The target is a bacterial peptide-methionine (R)-S-oxide reductase, shown here as a sequence that may be one domain of the protein: MKIYRKPSDEVLVKMLDEISYRVTQCNAEEKPFSSIHNRNYNEGIYVDIVTKEPLFSSRCKLFTNCGWPSFSATISDDAVREFTHNICGFKFVEVRSKFGNSHLGHLFNDGPKEAGGMRYCINGAALKFVAKEDLVKEGYGEYLSFFH

The starting binder is a nanobody, numbered sequentially along its chain and not by an antibody scheme: EVQLVESGGGLVEAGGSLRLSCVASGLTSSINPMAWFRQVPGQEREFVSHISRDGGYTYYADSVKGRFTISRDNAKNAMYLQMNELKPDDTAVYYCAATPVGLPGPIETSQYAFWGQGTQVTVSS

Folding the sequences together gives this model.
């Protein structure tokens, strides 16, 4: 099992641009429609920008008009952690990465029924895209079987 | 507990203007974005506009872009909707909404936890 280690905060401040730091470390949300990932139709995977741990596959990408990159499922069953919050009787589910504990976004149950009914609504600022052509080179060769 | 109260609705002639207000009370530090929705009887609520907690970004439905302006005064716990160049198609009950989290997908009513009772806007031709 691969282990991903979170860099120190000092390294993260230098490594991440401002919005990626605020999203992943400070629970901020990016502006709707601001992510380059919203319209990315290329095959590949999405990894945590902090730890580079795998999170989502383009195979599960949803192309909705909701303003953030969205997915029907995670790349593996244990890729993320889910946290249920309750504020004044309103319940919602936050999604964080397993190893980096990065704030990613939220989980809703309004996704396509044929794909399981779930929608992961994710800040693109928390993600790095690794194209299919780069999977082996960047150490993600085990995910190449998702594609041809 | 968060409570939202709208005001400023009324009857106006086409081409006219109205300013809606929404005042929040209770645990207002628990809310992030606020939004306006509107509803015509027999139809689902339609997204109008959304504003972040600090007012740093706004988003508008295409049908109102350029005519409506959302703003926010956190010292008064208030949000406003300036509606200019009103059309008969803008006739609806306008609702103030808020959520404790800056949730993506601002057009989805299910993501807003708190709602006001609505204020009627009627635009005559």
């Amino acid at each position: 099992m691969k282990i991903y280690r979170k860099p120190s905060d000092e390294v993260l401040v230098k490594m991440l641009d401002e919005i990626s730091y605020r999203v992943t470390q400070c629970n901020a949300e990016e502006k709707p429609f601001s992510s380059i990932h919203n319209r990315n139709y290329n095959e590949g995977i999405y990894v945590d920008i902090v730890t580079k741990e795998p999170l989502f596959s383009s195979r599960c990408k949803l192309f909705t008009n909701c303003g953030w990159p969205s997915f029907s499922a995670t790349i593996s069953d244990d890729a993320v952690r889910e946290f249920t919050h309750n504020i004044c009787g309103f319940k919602f589910v936050e999604v964080r990465s397993k190893f980096g504990n990065s704030h990613l976004g939220h989980l809703f149950n309004d996704g396509p029924k044929e794909a399981g009914g779930m929608r992961y609504c994710i800040n693109g600022a928390a993600l790095k895209f690794v194209a299919k052509e780069d999977l082996v080179k960047e150490g993600y060769g085990e995910y190449l079987s998702f594609f041809h | 507990e968060v409570q939202l109260v709208e005001s400023g609705g009324g009857l106006v002639e086409a081409g006219g203007s109205l300013r809606l207000s929404c005042v929040a009370s209770g645990l207002t530090s628990s809310i992030n974005p606020m939004a306006w929705f509107r509803q015509v009887p027999g139809q689902e609520r339609e997204f109008v506009s959304h504003i972040s907690r600090d007012g740093g970004y706004t988003y508008y439905a295409d049908s109102v872009k350029g005519r409506f302006t959302i703003s926010r005064d956190n010292a008064k716990n208030a949000m406003y909707l300036q509606m200019n160049e009103l059309k008969p198609d803008d006739t609806a009950v306008y609702y103030c909404a808020a959520t404790p989290v800056g949730l993506p997908g601002p057009i989805e009513t299910s993501q807003y936890a708190f709602w006001g009772q609505g204020t009627q806007v009627t635009v005559s031709s």

The site is largely aromatic and hydrophobic. The target's strands supply Ile87, Phe90, Phe92, His106 and Phe108, and its loops add Pro32, Cys66, Trp68 and Cys88. The nanobody meets this surface mainly through CDR3, with a contribution from CDR2. All structures are models, and computation alone decides whether an edit strengthens, weakens or maintains binding. Each trial edits the best design so far, the incumbent, and is compared with it.

The first trial makes Tyr59Glu in CDR2, where the tyrosine has no consistent contact with the target. The variant ranks lower, and the starting design stays. It has no reliable modelled pose, and the tyrosine's contacts do not explain the loss.

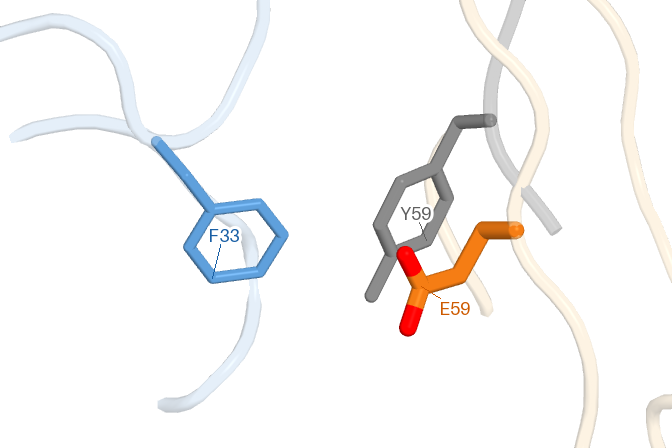
Tyr59Glu is shown with target Phe33, with the old side chain gray, the new one orange and target residues blue. In every panel, a dashed line is a polar contact in that particular model; the text counts only contacts that most of the models share.

Tyr57Leu replaces a CDR2 ring that rests against target Pro32. This edit is predicted to be deleterious and is dropped. The variant cannot be placed with confidence. Aromatic rings stack well on proline, and leucine may be unable to reproduce that flat contact.

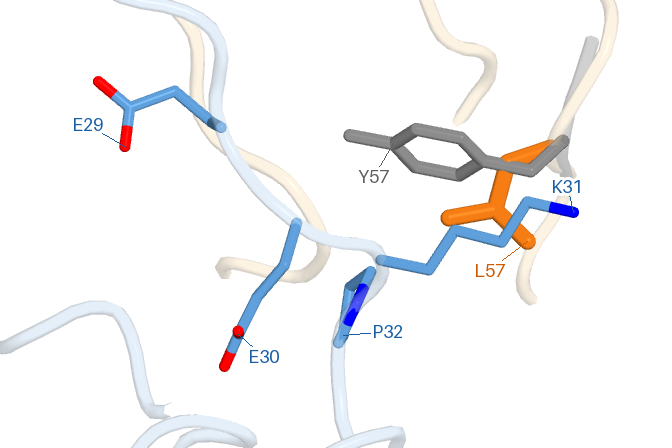
Tyr57Leu is overlaid on the incumbent's pose, with target Glu29, Glu30, Lys31 and Pro32.

In CDR3, Pro100Thr alters a residue nestled among target Ile87, Phe90 and Phe92. The result is a poorer predicted binder with an uncertain pose, so proline remains. Threonine brings a hydroxyl to a nonpolar patch and frees a backbone that proline restrains, and either could be costly.

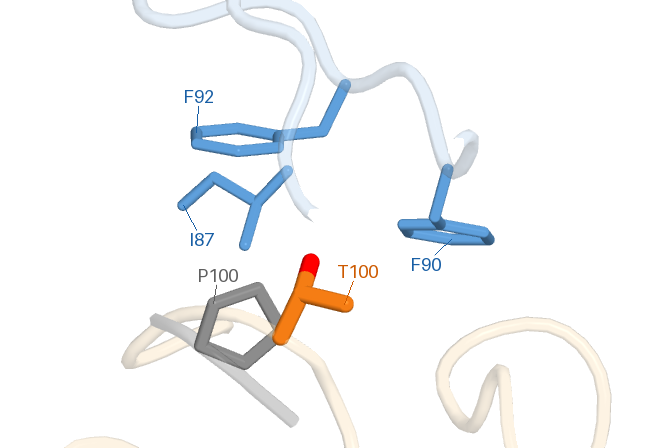
Pro100Thr is shown with target Ile87, Phe90 and Phe92.

Tyr112Val shrinks a CDR3 residue that only grazes target Phe90. It ranks lower and is not kept. No dependable pose emerges. So slight a contact hardly accounts for the result, and the tyrosine may instead support the loop's own fold.

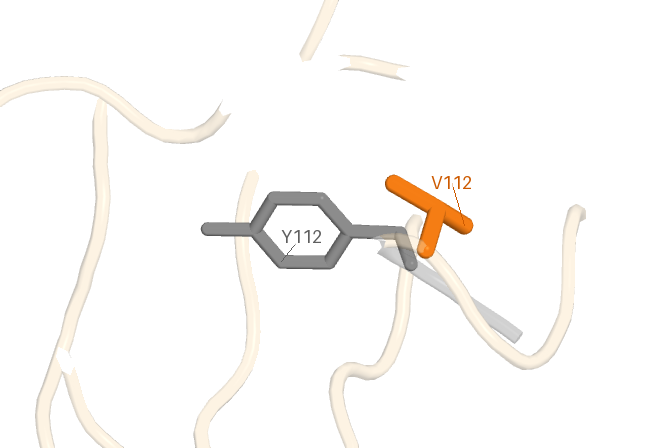
Tyr112Val is overlaid on the incumbent's pose, with no target residue near enough to draw.

The next trial combines Pro33Ala + Ser110Ile. Pro33, in CDR1, has no stable target contact, while Ser110, in CDR3, brushes target Phe90. The pair is predicted to be beneficial, and both edits enter the incumbent. Ala33 remains out of steady contact, but Ile110 lies against target Phe108 and Asp110. The binder's Tyr57 gains a hydrogen bond to the backbone of target Pro32, the Gly102 backbone gains one to target His106, and Leu103 reaches target Phe92. Meanwhile Val101 leaves target Phe92 and His106, and Pro104 leaves target Cys121. Added hydrophobic burial is a plausible cause, although neither edit can be credited alone.

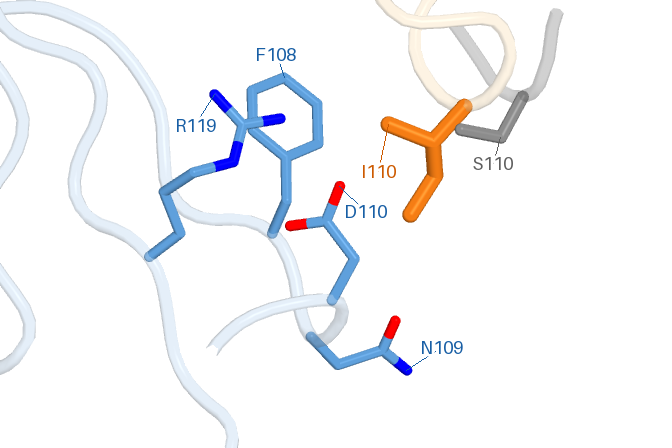
Ser110Ile is shown with target Phe108, Asn109, Asp110 and Arg119.

Tyr57Arg returns to the CDR2 tyrosine, which now touches target Lys31 and Pro32 and hydrogen bonds to the latter's backbone. The variant ranks far lower and is discarded. Its placement is unreliable. Like leucine, arginine lacks the aromatic ring, and it may also bring an unwelcome positive charge near target Lys31.

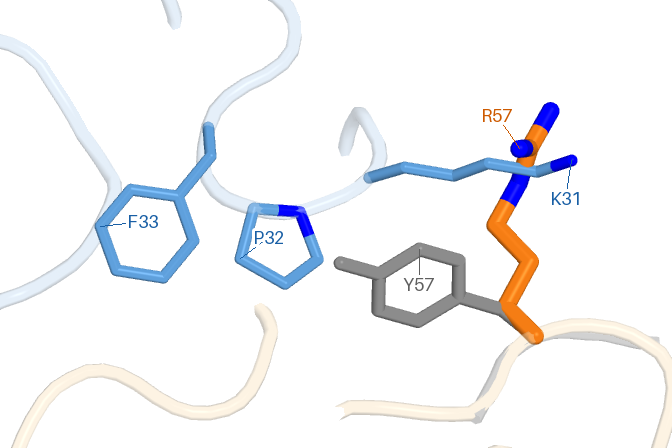
Tyr57Arg is overlaid on the incumbent's pose, with target Lys31, Pro32 and Phe33.

Gly102Asn + Tyr112Ile changes the glycine whose backbone bonds to target His106 and the tyrosine at the edge of target Phe90. Together they are predicted to be strongly deleterious, and neither is retained. The model settles on no trustworthy pose. A side chain at 102 may disturb the loop's close approach, but losing Tyr112 has already proved costly in the rankings.

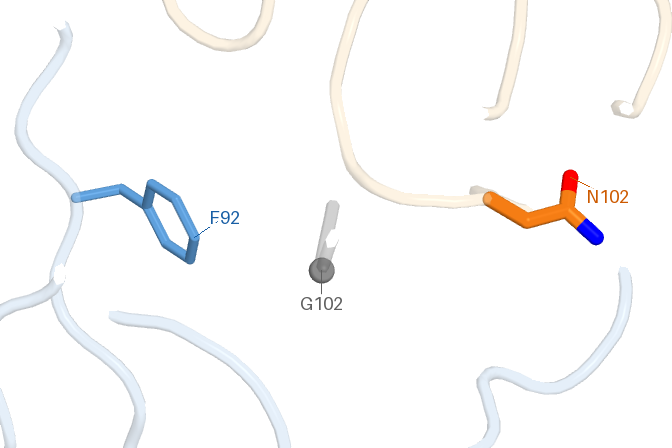
Gly102Asn is overlaid on the incumbent's pose, with target Phe92.

Leu103Ala trims the CDR3 side chain that sits against target Phe92 and His106. This is a much poorer predicted binder, and leucine stays. The pose becomes uncertain, probably because a methyl group cannot fill the space between these rings.

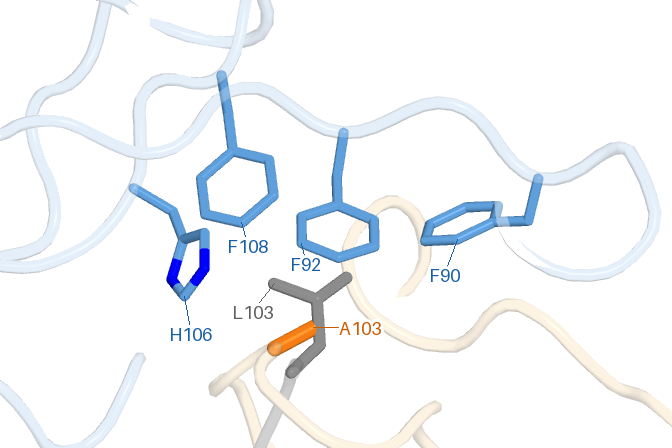
Leu103Ala is shown with target Phe90, Phe92, His106 and Phe108.

Leu27Trp + Leu103Ile enlarges a CDR1 residue touching target Cys88 and moves the branch point of the leucine against target Phe92 and His106. The design ranks far lower and is set aside. No convincing pose is found. Tryptophan may be too bulky, or isoleucine the wrong shape, and the trial cannot separate the two.

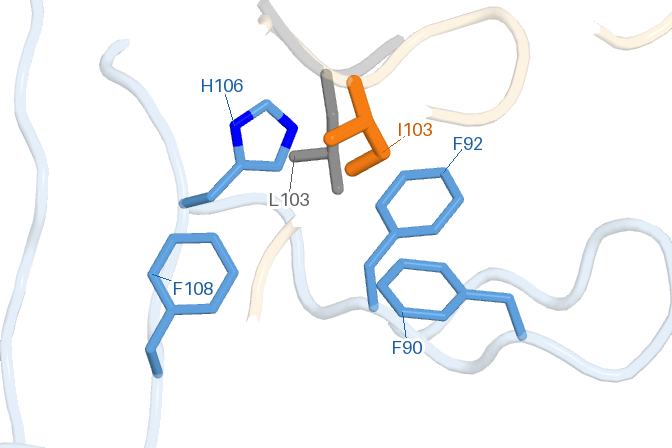
Leu103Ile is shown with target Phe90, Phe92, His106 and Phe108.

Glu108Asp shortens a CDR3 acid that contacts target Cys66 and lies near the like charge of target Asp110. The variant is a better predicted binder and becomes the incumbent. The binder's Asp108 is still close to target Asp110, but it forms a salt bridge with target Arg119, and neighbouring Ile107 now meets target Asn65. The shorter side chain seems to position the same charge more favorably.

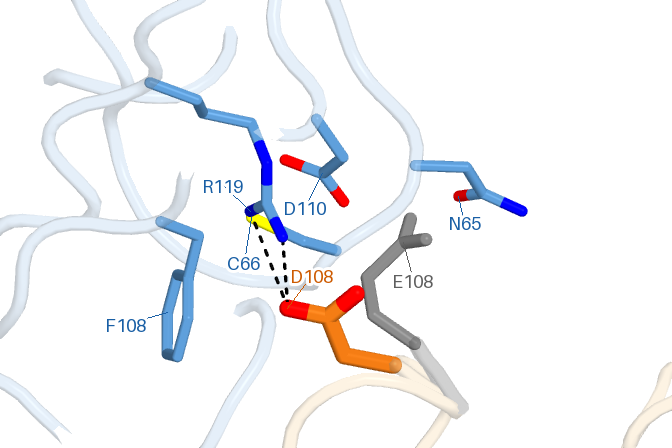
Glu108Asp is shown with target Asn65, Cys66, Phe108, Asp110 and Arg119.

Pro106Ala removes a CDR3 ring that leans on target Pro32 and Trp68. The design ranks higher, and the edit is carried forward. Ala106 keeps only the Trp68 contact, and the binder's Asp108 loses its salt bridge to target Arg119. These losses do not explain the gain, though releasing the proline's constraint may let the loop settle more comfortably.

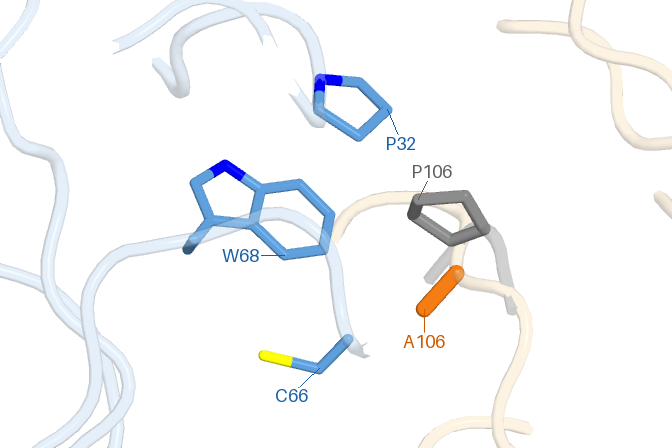
Pro106Ala is shown with target Pro32, Cys66 and Trp68.

Pro100Leu + Gln111Val edits the proline among target Ile87, Phe90 and Phe92 and a CDR3 glutamine lying on target Phe108. The combination is predicted to be highly deleterious and is rejected. Both new side chains keep their predecessors' partners, and the salt bridge returns, but the binder's Leu27 loses target Cys88 and Val101 loses target Ile87. As with threonine, removing Pro100 may alter the loop's shape, although Val111 could share the responsibility.

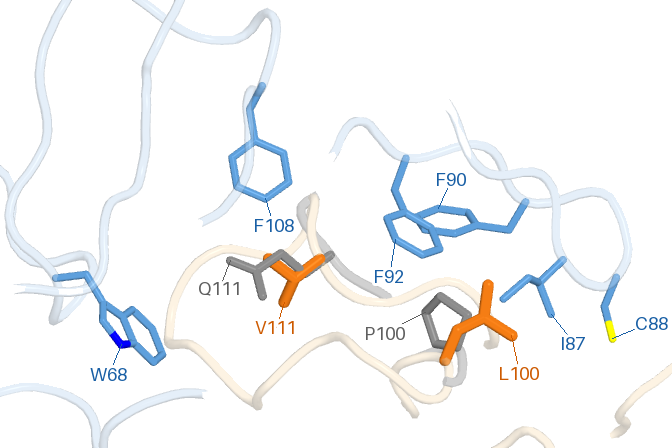
Pro100Leu + Gln111Val is shown with target Ile87, Phe90, Phe92 and Phe108.

Gly102Arg + Gly105Ala adds side chains to two CDR3 glycines, the first bonded through its backbone to target His106 and the second just touching target Trp68. The variant ranks far below the incumbent, so both glycines stay. Its binding mode is unresolved. The loop may need glycine's small size or backbone freedom at one or both positions.

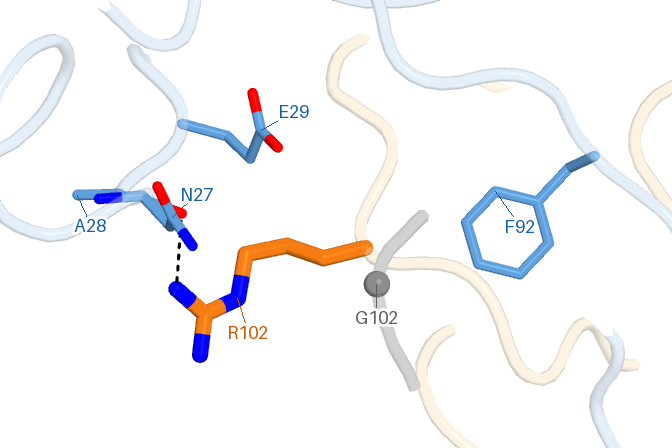
Gly102Arg is shown with target Asn27, Ala28, Glu29 and Phe92.

Leu103Phe puts an aromatic ring in place of the leucine against target Phe92 and His106. A much poorer predicted binder results, and the incumbent stands. Phe103 touches target Phe90 and Phe108 as well as the leucine's partners. The binder's Ala106 reaches target Pro32, and Asp108 regains target Cys66 and the Arg119 salt bridge. However, Pro100 loses target Phe92, and Gly102 loses its hydrogen bond to target His106. The larger ring appears to win contacts by displacing its neighbours.

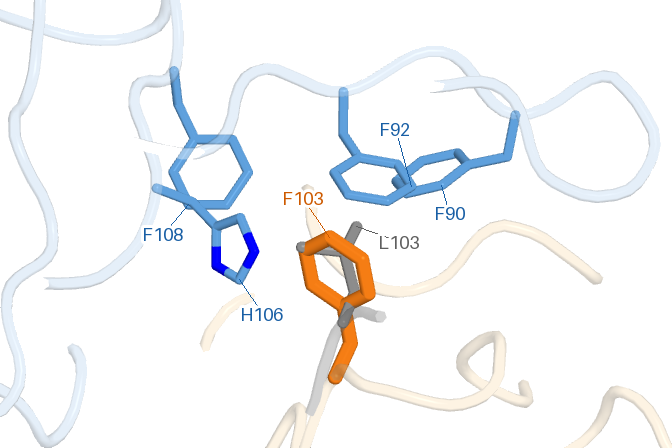
Leu103Phe is shown with target Phe90, Phe92, His106 and Phe108.

Leu103Lys + Tyr112Leu replaces the same leucine, on target Phe92 and His106, and the tyrosine that skims target Phe90. The pair ranks far lower and is not adopted. No credible pose is obtained. Burying a charge among aromatic rings is probably unfavorable, but the loss of Tyr112 may also contribute.

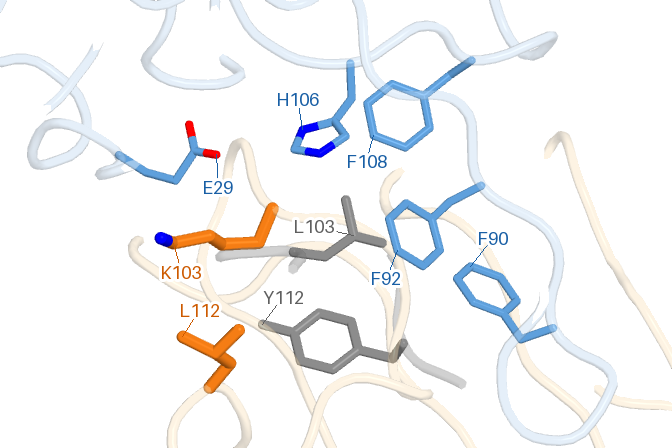
Leu103Lys + Tyr112Leu is shown with target Glu29, Phe90, Phe92, His106 and Phe108.

The best design overall carries Pro33Ala + Pro106Ala + Glu108Asp + Ser110Ile. It is a far better predicted binder than the starting nanobody, and its interface is modelled with confidence: EVQLVESGGGLVEAGGSLRLSCVASGLTSSINAMAWFRQVPGQEREFVSHISRDGGYTYYADSVKGRFTISRDNAKNAMYLQMNELKPDDTAVYYCAATPVGLPGAIDTIQYAFWGQGTQVTVSS

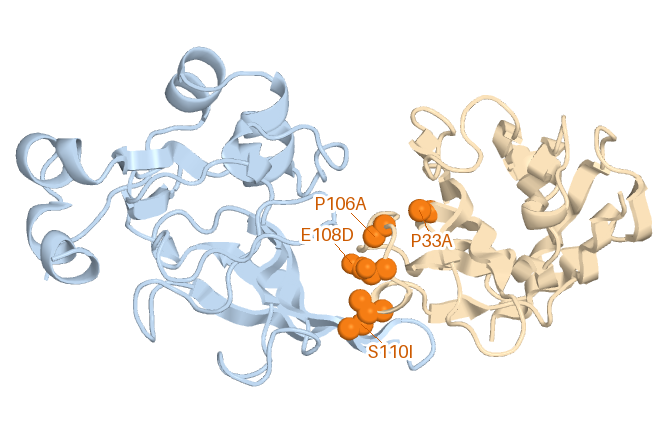
The final complex is shown with the target pale blue, the binder pale orange and the side chains that differ from the start as orange spheres.

The predictions favor a CDR3 whose shape closely matches the target's aromatic surface. Its core is proline at binder position 100, against target Ile87, Phe90 and Phe92, glycine at 102, bonded to target His106, and leucine at 103, against target Phe92 and His106. At 103, both a smaller and a larger side chain rank far lower. Around this core, the predictions favor alanine at 106 on target Trp68, a short acid at 108, and isoleucine at 110 on target Phe108, the last tested only with Ala33. Tyrosines are preferred at 57, on target Lys31 and Pro32, at 59, which ends up on target Phe33, and at 112, despite its slight contact.

The changes to avoid are replacing these tyrosines or Pro100, resizing Leu103 and, on the weaker evidence of paired edits, adding side chains to the CDR3 glycines or charge at 103. Extra contacts, even the salt bridge to target Arg119, do not ensure better predicted binding when the core fit is disturbed.